Researcher: The target is an anti-sigma factor antagonist from an unclassified Embleya: MRTTRPRGLRLEGEIDLANVDVVRRVLAAAARDGGDVRVDVSKLAFIDVAGLRVFVDQAGALSRRGGHMVLVGASRQMLRVLALCGWDTVPGLSMVERIAPAPRRPRL

The starting nanobody, numbered sequentially along its chain, is: EVQLVESGGGVVQPGGSLRLSCVASRIIVSENAMAWYRQTPGNQRDWLATISPKDLTFYADSVKGRFTVSRDNAKNTVYLQMNSLRPEDTALYYCRDMTHDYWGQGTLVTVSS

Co-folded model of the target and the binder:
Amino acid sequence: MRTTRPRGLRLEGEIDLANVDVVRRVLAAAARDGGDVRVDVSKLAFIDVAGLRVFVDQAGALSRRGGHMVLVGASRQMLRVLALCGWDTVPGLSMVERIAPAPRRPRL
Amino acid sequence: EVQLVESGGGVVQPGGSLRLSCVASRIIVSENAMAWYRQTPGNQRDWLATISPKDLTFYADSVKGRFTVSRDNAKNTVYLQMNSLRPEDTALYYCRDMTHDYWGQGTLVTVSS
């Protein structure tokens, strides 16, 4: 039996206080049935604390309905901010750093 | 009254491309979150992509890498470029203003060999 693909979306661009409402609306549209959702943030050029808070709040809302949000492709800085805010341990949210098929170490 | 008019649908072979257009009146597409949805018979409308002010874009996994949402502010038009089309992309495609919850009438895309 093959595993059913989770619902997912990818974000591209910048998230800040000016557009957090749009992010909330789109996340709700993508997770309409209250199931698990995978959010690919690897193409996101910028996100501030207000933007990260939206993911945390939406993960909480999903968790209350039995769903779960996975952030994939989060940058090291994004993960650090989530940890500093105590948001890396909130219910209904997990993070997966997405790496190309083989990790590469750049030579200096 | 607000009007969203989709066009560009048609019949295309698998692997082909189409570009859908959504011309808006009485709203400004660059100031609103504009989205594309599609619907197959017996199913709910399925969200595909959104473009918001300041160029933030969102794509459902089912279409990422194949579809691109964009807009032309001078023409007050939103586009959906659809590449590498598959039979499962056959649907009625709708434009939506997510900010004010307005919908177009839809344009039919059929992907058939």
């Amino acid at each position: 039996m093959r595993t059913t693909r989770p619902r997912g979306l990818r974000l591209e661009g910048e998230i800040d206080l000016a557009n957090v409402d749009v992010v909330r609306r789109v996340l709700a549209a993508a997770a309409r049935d209250g199931g698990d959702v995978r959010v690919d943030v690897s193409k996101l050029a910028f996100i501030d604390v207000a933007g990260l808070r939206v993911f945390v709040d939406q993960a909480g809302a999903l968790s209350r309905r039995g769903g779960h949000m996975v952030l994939v492709g989060a940058s090291r800085q994004m993960l650090r901010v989530l940890a500093l805010c105590g948001w890396d341990t909130v219910p209904g949210l997990s993070m997966v750093e997405r790496i190309a098929p083989a990790p590469r170490r750049p030579r200096l | 009254e607000v009007q969203l008019v989709e066009s560009g649908g048609g019949v295309v072979q698998p692997g082909g491309s189409l570009r859908l257009s959504c011309v808006a009146s009485r709203i400004i597409v660059s100031e609103n979150a504009m989205a594309w949805y599609r619907q197959t018979p017996g199913n709910q409308r399925d969200w595909l992509a959104t473009i918001s002010p300041k160029d933030l874009t969102f794509y459902a996994d089912s279409v990422k890498g194949r579809f691109t949402v964009s807009r032309d502010n001078a023409k007050n038009t939103v586009y959906l470029q659809m590449n590498s089309l598959r039979p499962e992309d056959t649907a009625l495609y709708y434009c939506r203003d997510m900010t004010h919850d307005y919908w177009g009438q839809g344009t039919l895309v059929t992907v058939s060999s």

Modeller: All structures and binding effects here are predicted from computed interfaces, not measured.

Researcher: Does the binder change p.Phe58Arg compromise recognition of the target?

Modeller: Yes, predicted recognition is severely compromised. Phe58, in CDR2, rests against the target's Leu11, Val22, Val23 and Val26, and with arginine no reliable complex emerges. Burying a charge in that hydrophobic patch is probably too costly. The starting design remains the reference.

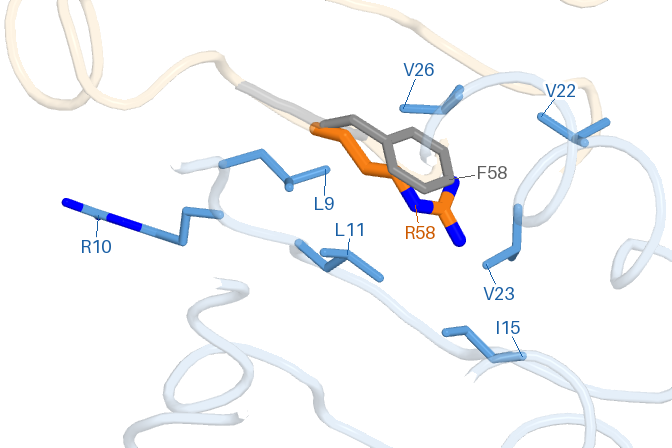
The change p.Phe58Arg is overlaid on the reference pose, old side chain gray and new orange, with target residues including Leu11, Val22 and Val26 in blue. The close-ups each come from a single predicted structure, whose polar contacts are dashed; the text follows the consensus of the predictions, so the two can differ.

Researcher: What does p.Ser52Glu do to the binder's affinity?

Modeller: It lowers predicted affinity sharply. The small Ser52 of CDR2 sits against Val22 on the target's helix. The mutant has no dependable placement, perhaps because glutamate is too long and too charged for that spot.

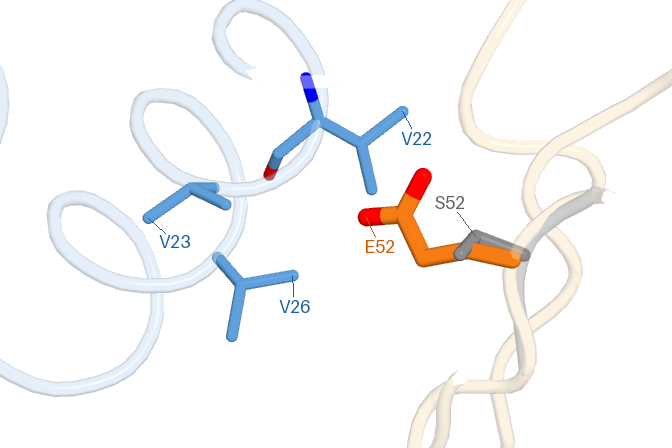
The change p.Ser52Glu is overlaid on the reference pose beside target Val22, Val23 and Val26.

Researcher: I only have budget for mutants that improve binding. Does p.Thr50His qualify?

Modeller: It doesn't; modelled binding drops steeply. Thr50, also in CDR2, meets the target's Val26. A bulkier, polar ring may not fit against the helix, and the binding mode becomes uncertain.

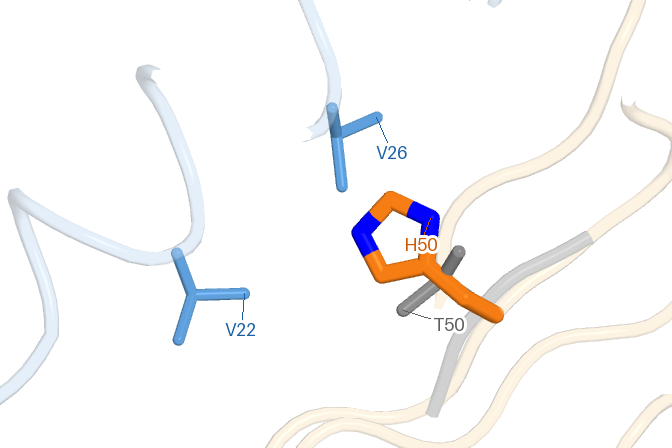
The change p.Thr50His is overlaid on the reference pose near target Val22 and Val26.

Researcher: Could p.Asp55Asn, p.Leu56Thr, p.Phe58Asn and p.Met98Pro together weaken the interaction?

Modeller: Yes, they are expected to weaken it greatly. In the reference's CDR2, Asp55 grazes target Glu12 and Gly13, Leu56 lies against target Gly13 and Ile15, and Phe58 covers the hydrophobic patch. Met98 of CDR3 reaches target Val26. The mutant cannot be placed reliably. Lost nonpolar surface is a plausible cause, but no single change can be blamed from this result.

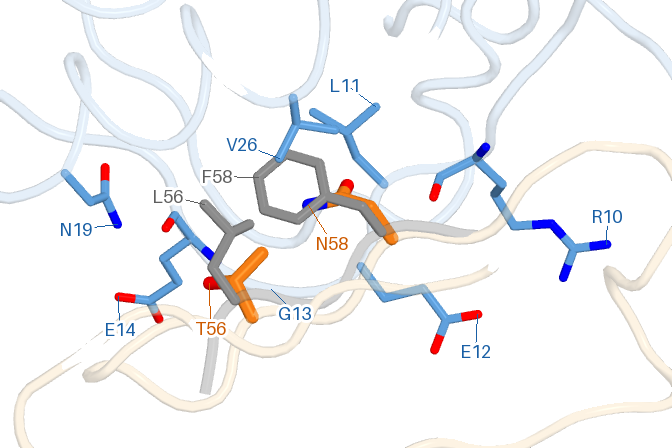
The changes p.Phe58Asn and p.Leu56Thr are overlaid on the reference pose near target Leu11, Gly13 and Val26.

Researcher: Relative to the reference, is p.Lys54Leu a tighter or a looser binder?

Modeller: Much looser, by prediction. Lys54 in CDR2 only brushes the target's Ala18, yet leucine leaves no convincing complex. So faint a contact doesn't explain the loss.

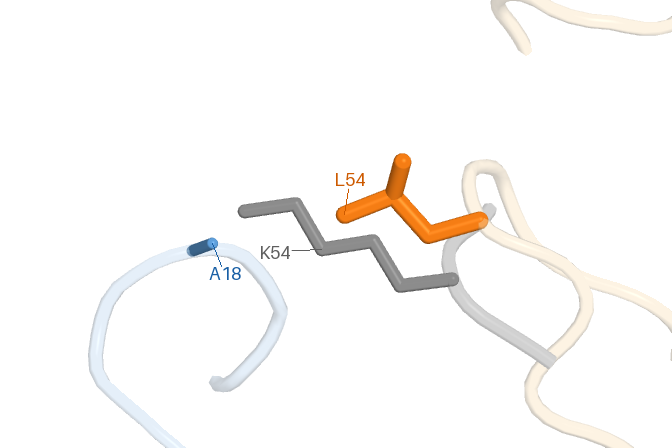
The change p.Lys54Leu is shown beside target Ala18.

Researcher: Does p.Thr57Val compromise recognition?

Modeller: No, predicted recognition improves greatly. Thr57 in CDR2 pairs backbone to backbone with Glu12 on a target strand, and also hydrogen-bonds to that backbone through its side chain. Valine keeps the pairing and trades the hydroxyl's bond for packing against Glu12. Its preference for strand geometry may help too. This mutant becomes the reference.

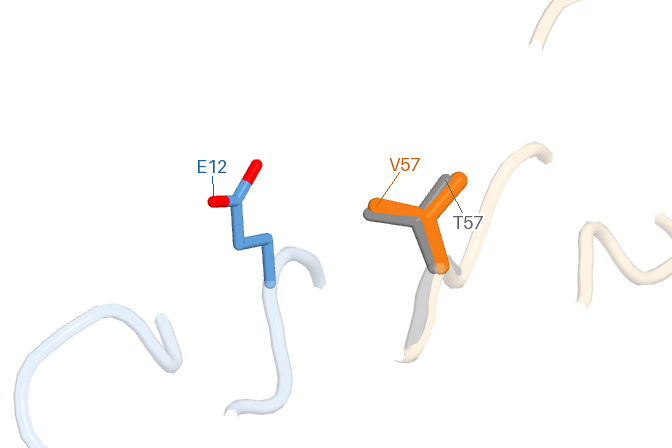
The change p.Thr57Val is shown beside target Glu12.

Researcher: What do p.Ser52Phe, p.Leu56Ile, p.Phe58Leu and p.Thr99Ile together do to affinity?

Modeller: They lower computed affinity drastically. In the reference, Ser52 meets target Val22, Leu56 meets target Gly13, Ile15 and Asn19, Phe58 covers the patch, and Thr99 of CDR3 skims target Arg25. No trustworthy arrangement survives. Every replacement is hydrophobic, which suggests that shape matters as well, though the individual effects can't be separated.

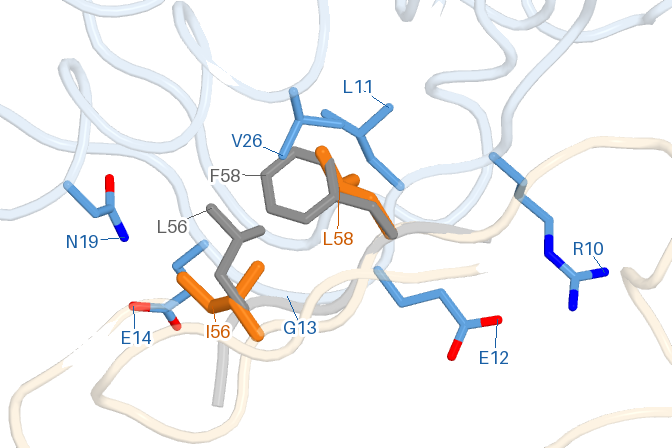
The changes p.Phe58Leu and p.Leu56Ile are overlaid on the reference pose near target Leu11, Gly13, Asn19 and Val26.

Researcher: Does p.Phe58Asn alone earn a place in my budget?

Modeller: It doesn't; predicted binding falls a long way, and the binder's position is unresolved. A short polar amide presumably cannot replace the ring that spans target Leu11, Val22, Val23 and Val26. As with arginine, this points to a need for broad nonpolar cover.

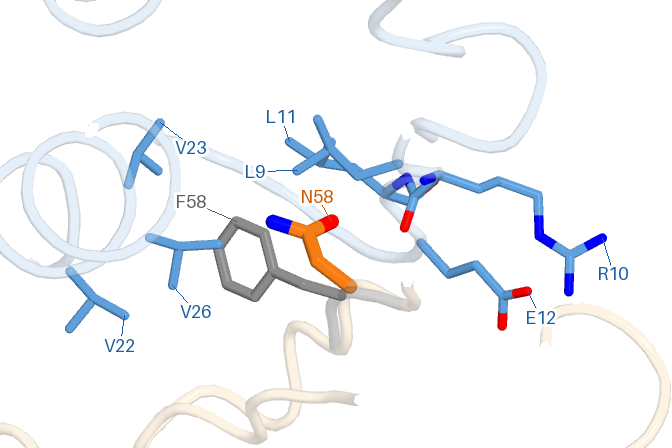
The change p.Phe58Asn is overlaid on the reference pose among target Leu11, Val22, Val23 and Val26.

Researcher: Could p.Tyr59Pro weaken the interaction?

Modeller: Yes, a large weakening is predicted. Tyr59 in CDR2 makes a backbone hydrogen bond with target Arg10 and leans on target Glu12. Proline has no amide hydrogen and restricts the backbone, so it probably disrupts the strand pairing. No clear binding mode remains.

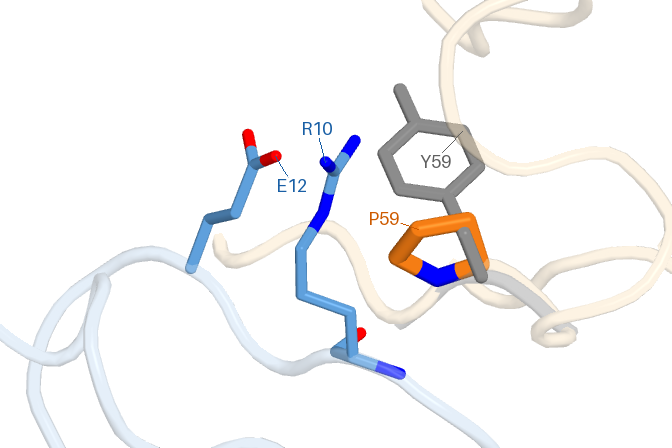
The change p.Tyr59Pro is overlaid on the reference pose beside target Arg10 and Glu12.

Researcher: Is p.Tyr59Ser tighter or looser than the reference?

Modeller: Tighter, as modelled. Serine keeps the backbone bond to target Arg10, while both it and the binder's Val57 lack the earlier packing against target Glu12. Those losses don't explain the gain, but the backbone appears to matter more here than the ring. Ser59 is carried forward.

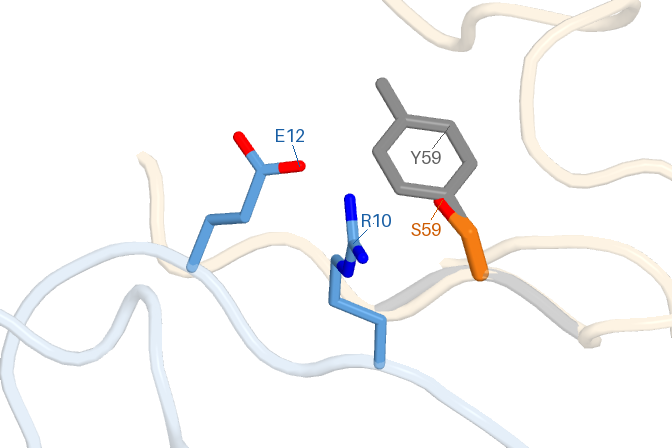
The change p.Tyr59Ser is shown with target Arg10 and Glu12.

Researcher: Do p.Ser52Ala, p.Pro53Leu, p.Val57Thr and p.Met98Glu together compromise recognition?

Modeller: No, recognition is predicted to improve. Ala52 keeps the contact with target Val22. Where Pro53 of CDR2 hardly reaches target Asn19, Leu53 hydrogen-bonds to it through the backbone and rests on target Ala18. The restored Thr57 still pairs with target Glu12. Glu98 exchanges methionine's contacts with target Arg25 and Val26 for a salt bridge to target Arg5. Added packing and charge pairing could both help, but neither is isolated. All four changes enter the reference.

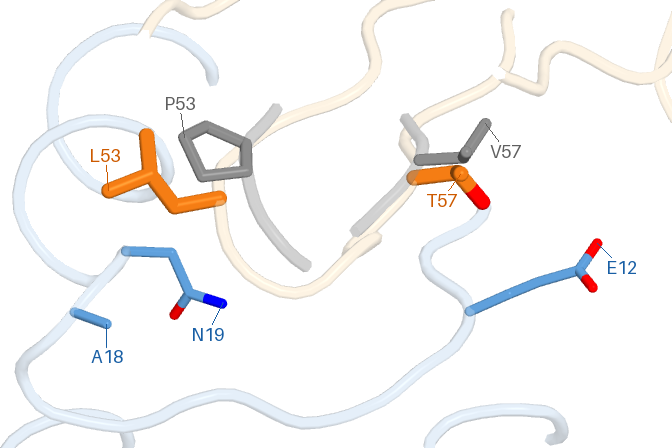
The changes p.Val57Thr and p.Pro53Leu are shown with target Glu12, Ala18 and Asn19.

Researcher: What does combining p.Leu56Phe, p.Thr57Leu, p.Ser59Gly and p.Glu98Leu do to affinity?

Modeller: It lowers expected affinity heavily, leaving no credible complex. The reference fits Leu56 against the target loop carrying Gly13, Ile15 and Asn19, pairs Thr57 and Ser59 with the target strand, and bridges Glu98 to target Arg5. Crowding by phenylalanine, flexibility from glycine and the lost charge are all possible causes.

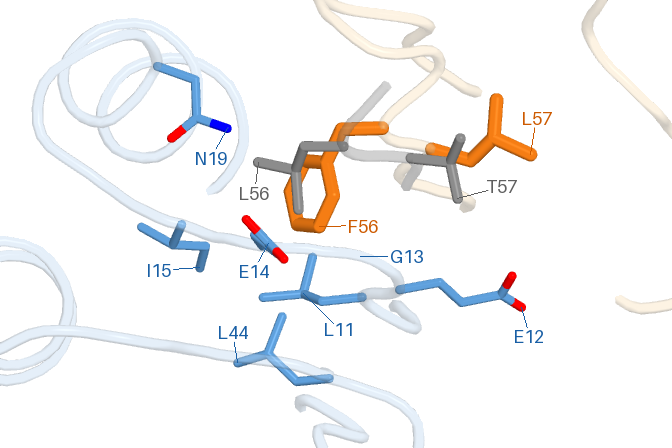
The changes p.Leu56Phe and p.Thr57Leu are shown near target Glu12, Gly13, Ile15 and Asn19.

Researcher: I can only pay for improvements. Does p.Leu53Met qualify?

Modeller: It qualifies; predicted binding goes up. Methionine retains leucine's contact with target Ala18 and its backbone bond to target Asn19, and now also nestles against that asparagine and target Val22. Its longer, unbranched chain probably follows the surface from loop to helix more easily. This is the new reference.

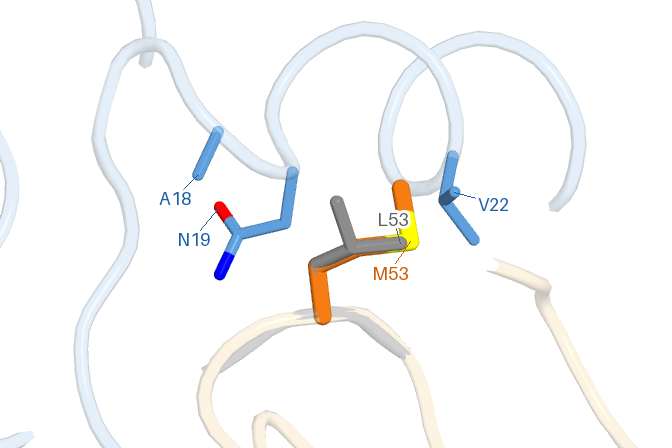
The change p.Leu53Met is shown with target Ala18, Asn19 and Val22.

Researcher: Could p.Leu56Ser weaken the interaction?

Modeller: Yes, severely, according to the prediction. Leucine fills the space beside target Gly13, Ile15 and Asn19. Serine is likely too small and polar to do so, and the mutant finds no settled position.

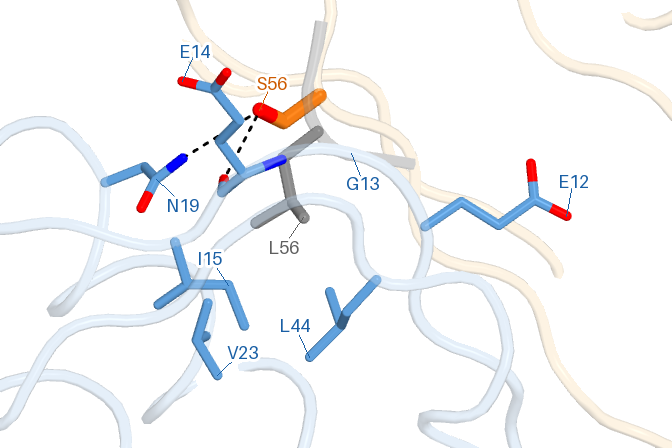
The change p.Leu56Ser is shown near target Gly13, Ile15 and Asn19.

Researcher: With p.Met53Pro, p.Leu56Ile, p.Ser59Tyr and p.Glu98Met, is the binder tighter or looser?

Modeller: Looser, in the prediction. Pro53 keeps the backbone bond to target Asn19 but loses methionine's packing. Ile56 meets the same residues as leucine, and Tyr59 regains contact with target Glu12. Met98 swaps the salt bridge with target Arg5 for a backbone bond to target Arg25.

Elsewhere, the binder's Tyr37 and Trp47 let go of target Arg5 and its Phe58 loses target Leu9, while its Gln44 picks up target Thr3. Undoing earlier gains plausibly accounts for the decline, so isoleucine's own effect is unclear. The reference stays.

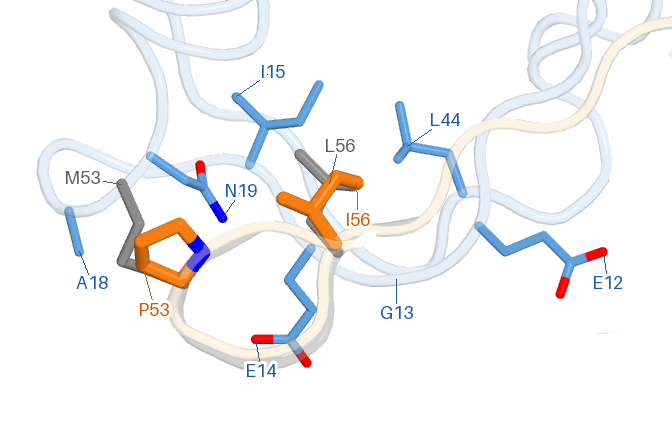
The changes p.Leu56Ile and p.Met53Pro are shown near target Gly13, Ile15, Ala18 and Asn19.

Researcher: Does p.Leu56Gln compromise recognition?

Modeller: Yes, modelled recognition suffers badly, with no well-defined complex. Glutamine is close to leucine in size, so bulk alone seems insufficient beside target Gly13, Ile15 and Asn19. The site probably needs a nonpolar tip.

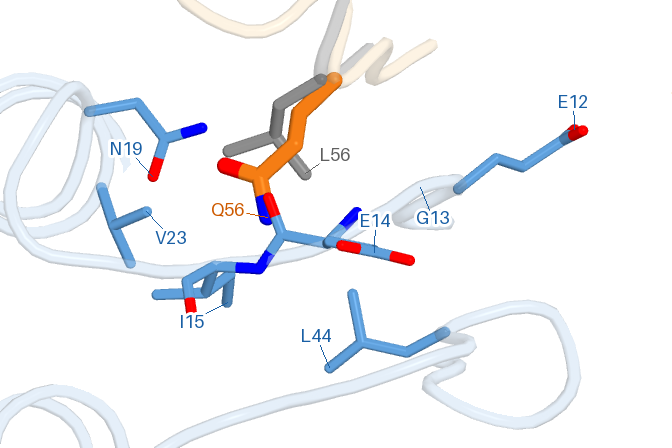
The change p.Leu56Gln is overlaid on the reference pose near target Gly13, Ile15 and Asn19.

Researcher: What does p.Leu56Glu do to affinity?

Modeller: It lowers predicted affinity steeply, and the placement is again unreliable. Glutamate would put a charge where leucine touches target Ile15. The target's nearby Glu12, Glu14 and Asp16 might repel it, but neutral serine and glutamine also fare badly, so lost hydrophobic contact is the simpler inference.

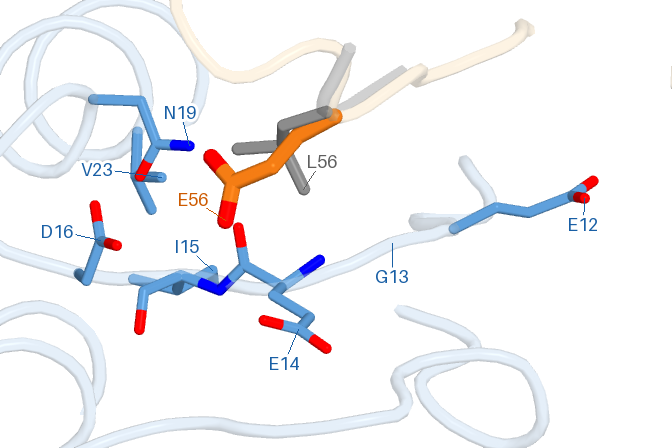
The change p.Leu56Glu is overlaid on the reference pose near target Glu12, Glu14, Ile15 and Asp16.

Researcher: Does p.Ala33Ile qualify for my budget?

Modeller: It doesn't; computed binding goes down. Either residue at this CDR1 position touches target Val22, but with isoleucine the binder's Met53 loses contact with target Ala18. The extra bulk may nudge CDR2 out of its fit.

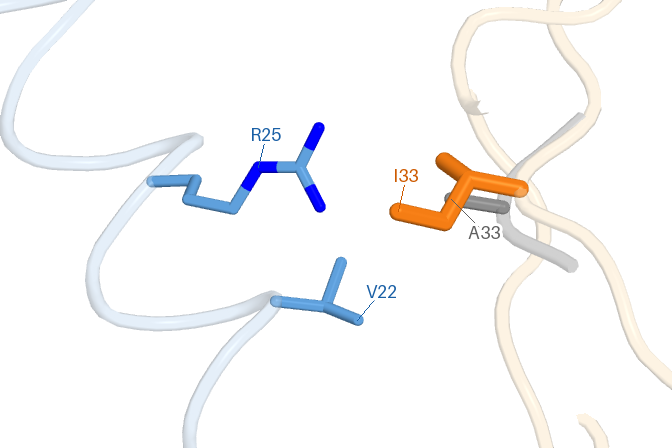
The change p.Ala33Ile is shown beside target Val22 and Arg25.

Researcher: Which design is best overall?

Modeller: The reference carrying p.Ser52Ala, p.Pro53Met, p.Tyr59Ser and p.Met98Glu relative to the start, with position 57 back at threonine. It is predicted to bind far better than the starting design, with a confidently modelled interface. Its sequence is: EVQLVESGGGVVQPGGSLRLSCVASRIIVSENAMAWYRQTPGNQRDWLATIAMKDLTFSADSVKGRFTVSRDNAKNTVYLQMNSLRPEDTALYYCRDETHDYWGQGTLVTVSS

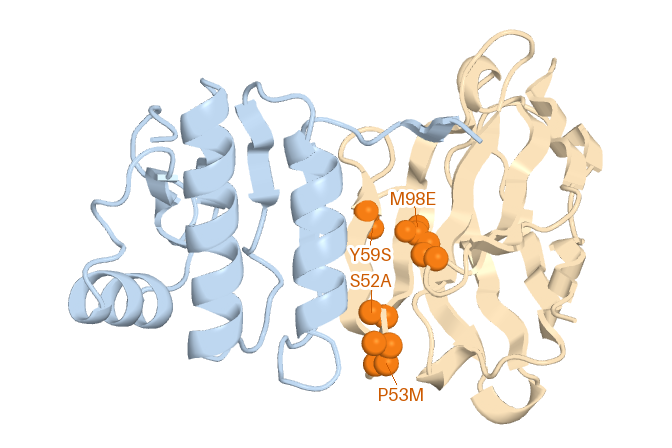
The whole final complex is shown with the target pale blue, the binder pale orange and side chains that differ from the start as orange spheres.

Researcher: What does this target want from a binder?

Modeller: The predictions favor a CDR2 with well-fitted hydrophobic side chains: Phe58 over target Leu9, Leu11 and the helix valines, Leu56 against the loop around target Ile15, and Met53 across target Ala18, Asn19 and Val22. Binder positions 57 and 59 need backbones that can pair with target Glu12 and Arg10. Serine suits 59. Valine beats threonine at 57 as a single change, though it is untested in the final background.

Around that core, the modelled interface has salt bridges from binder Glu98, Lys54, Asp61 and Lys64 to target Arg5, Asp16, Arg38 and Asp40, respectively. Framework residues, including Arg45 and Trp47, hold the target's N-terminal stretch, although no mutant changes them.

The predictions also favor keeping binder positions 33, 50 and 52 small where they face the helix. They argue against polar or charged side chains at 56 and 58, leucine at 54 and proline at 59.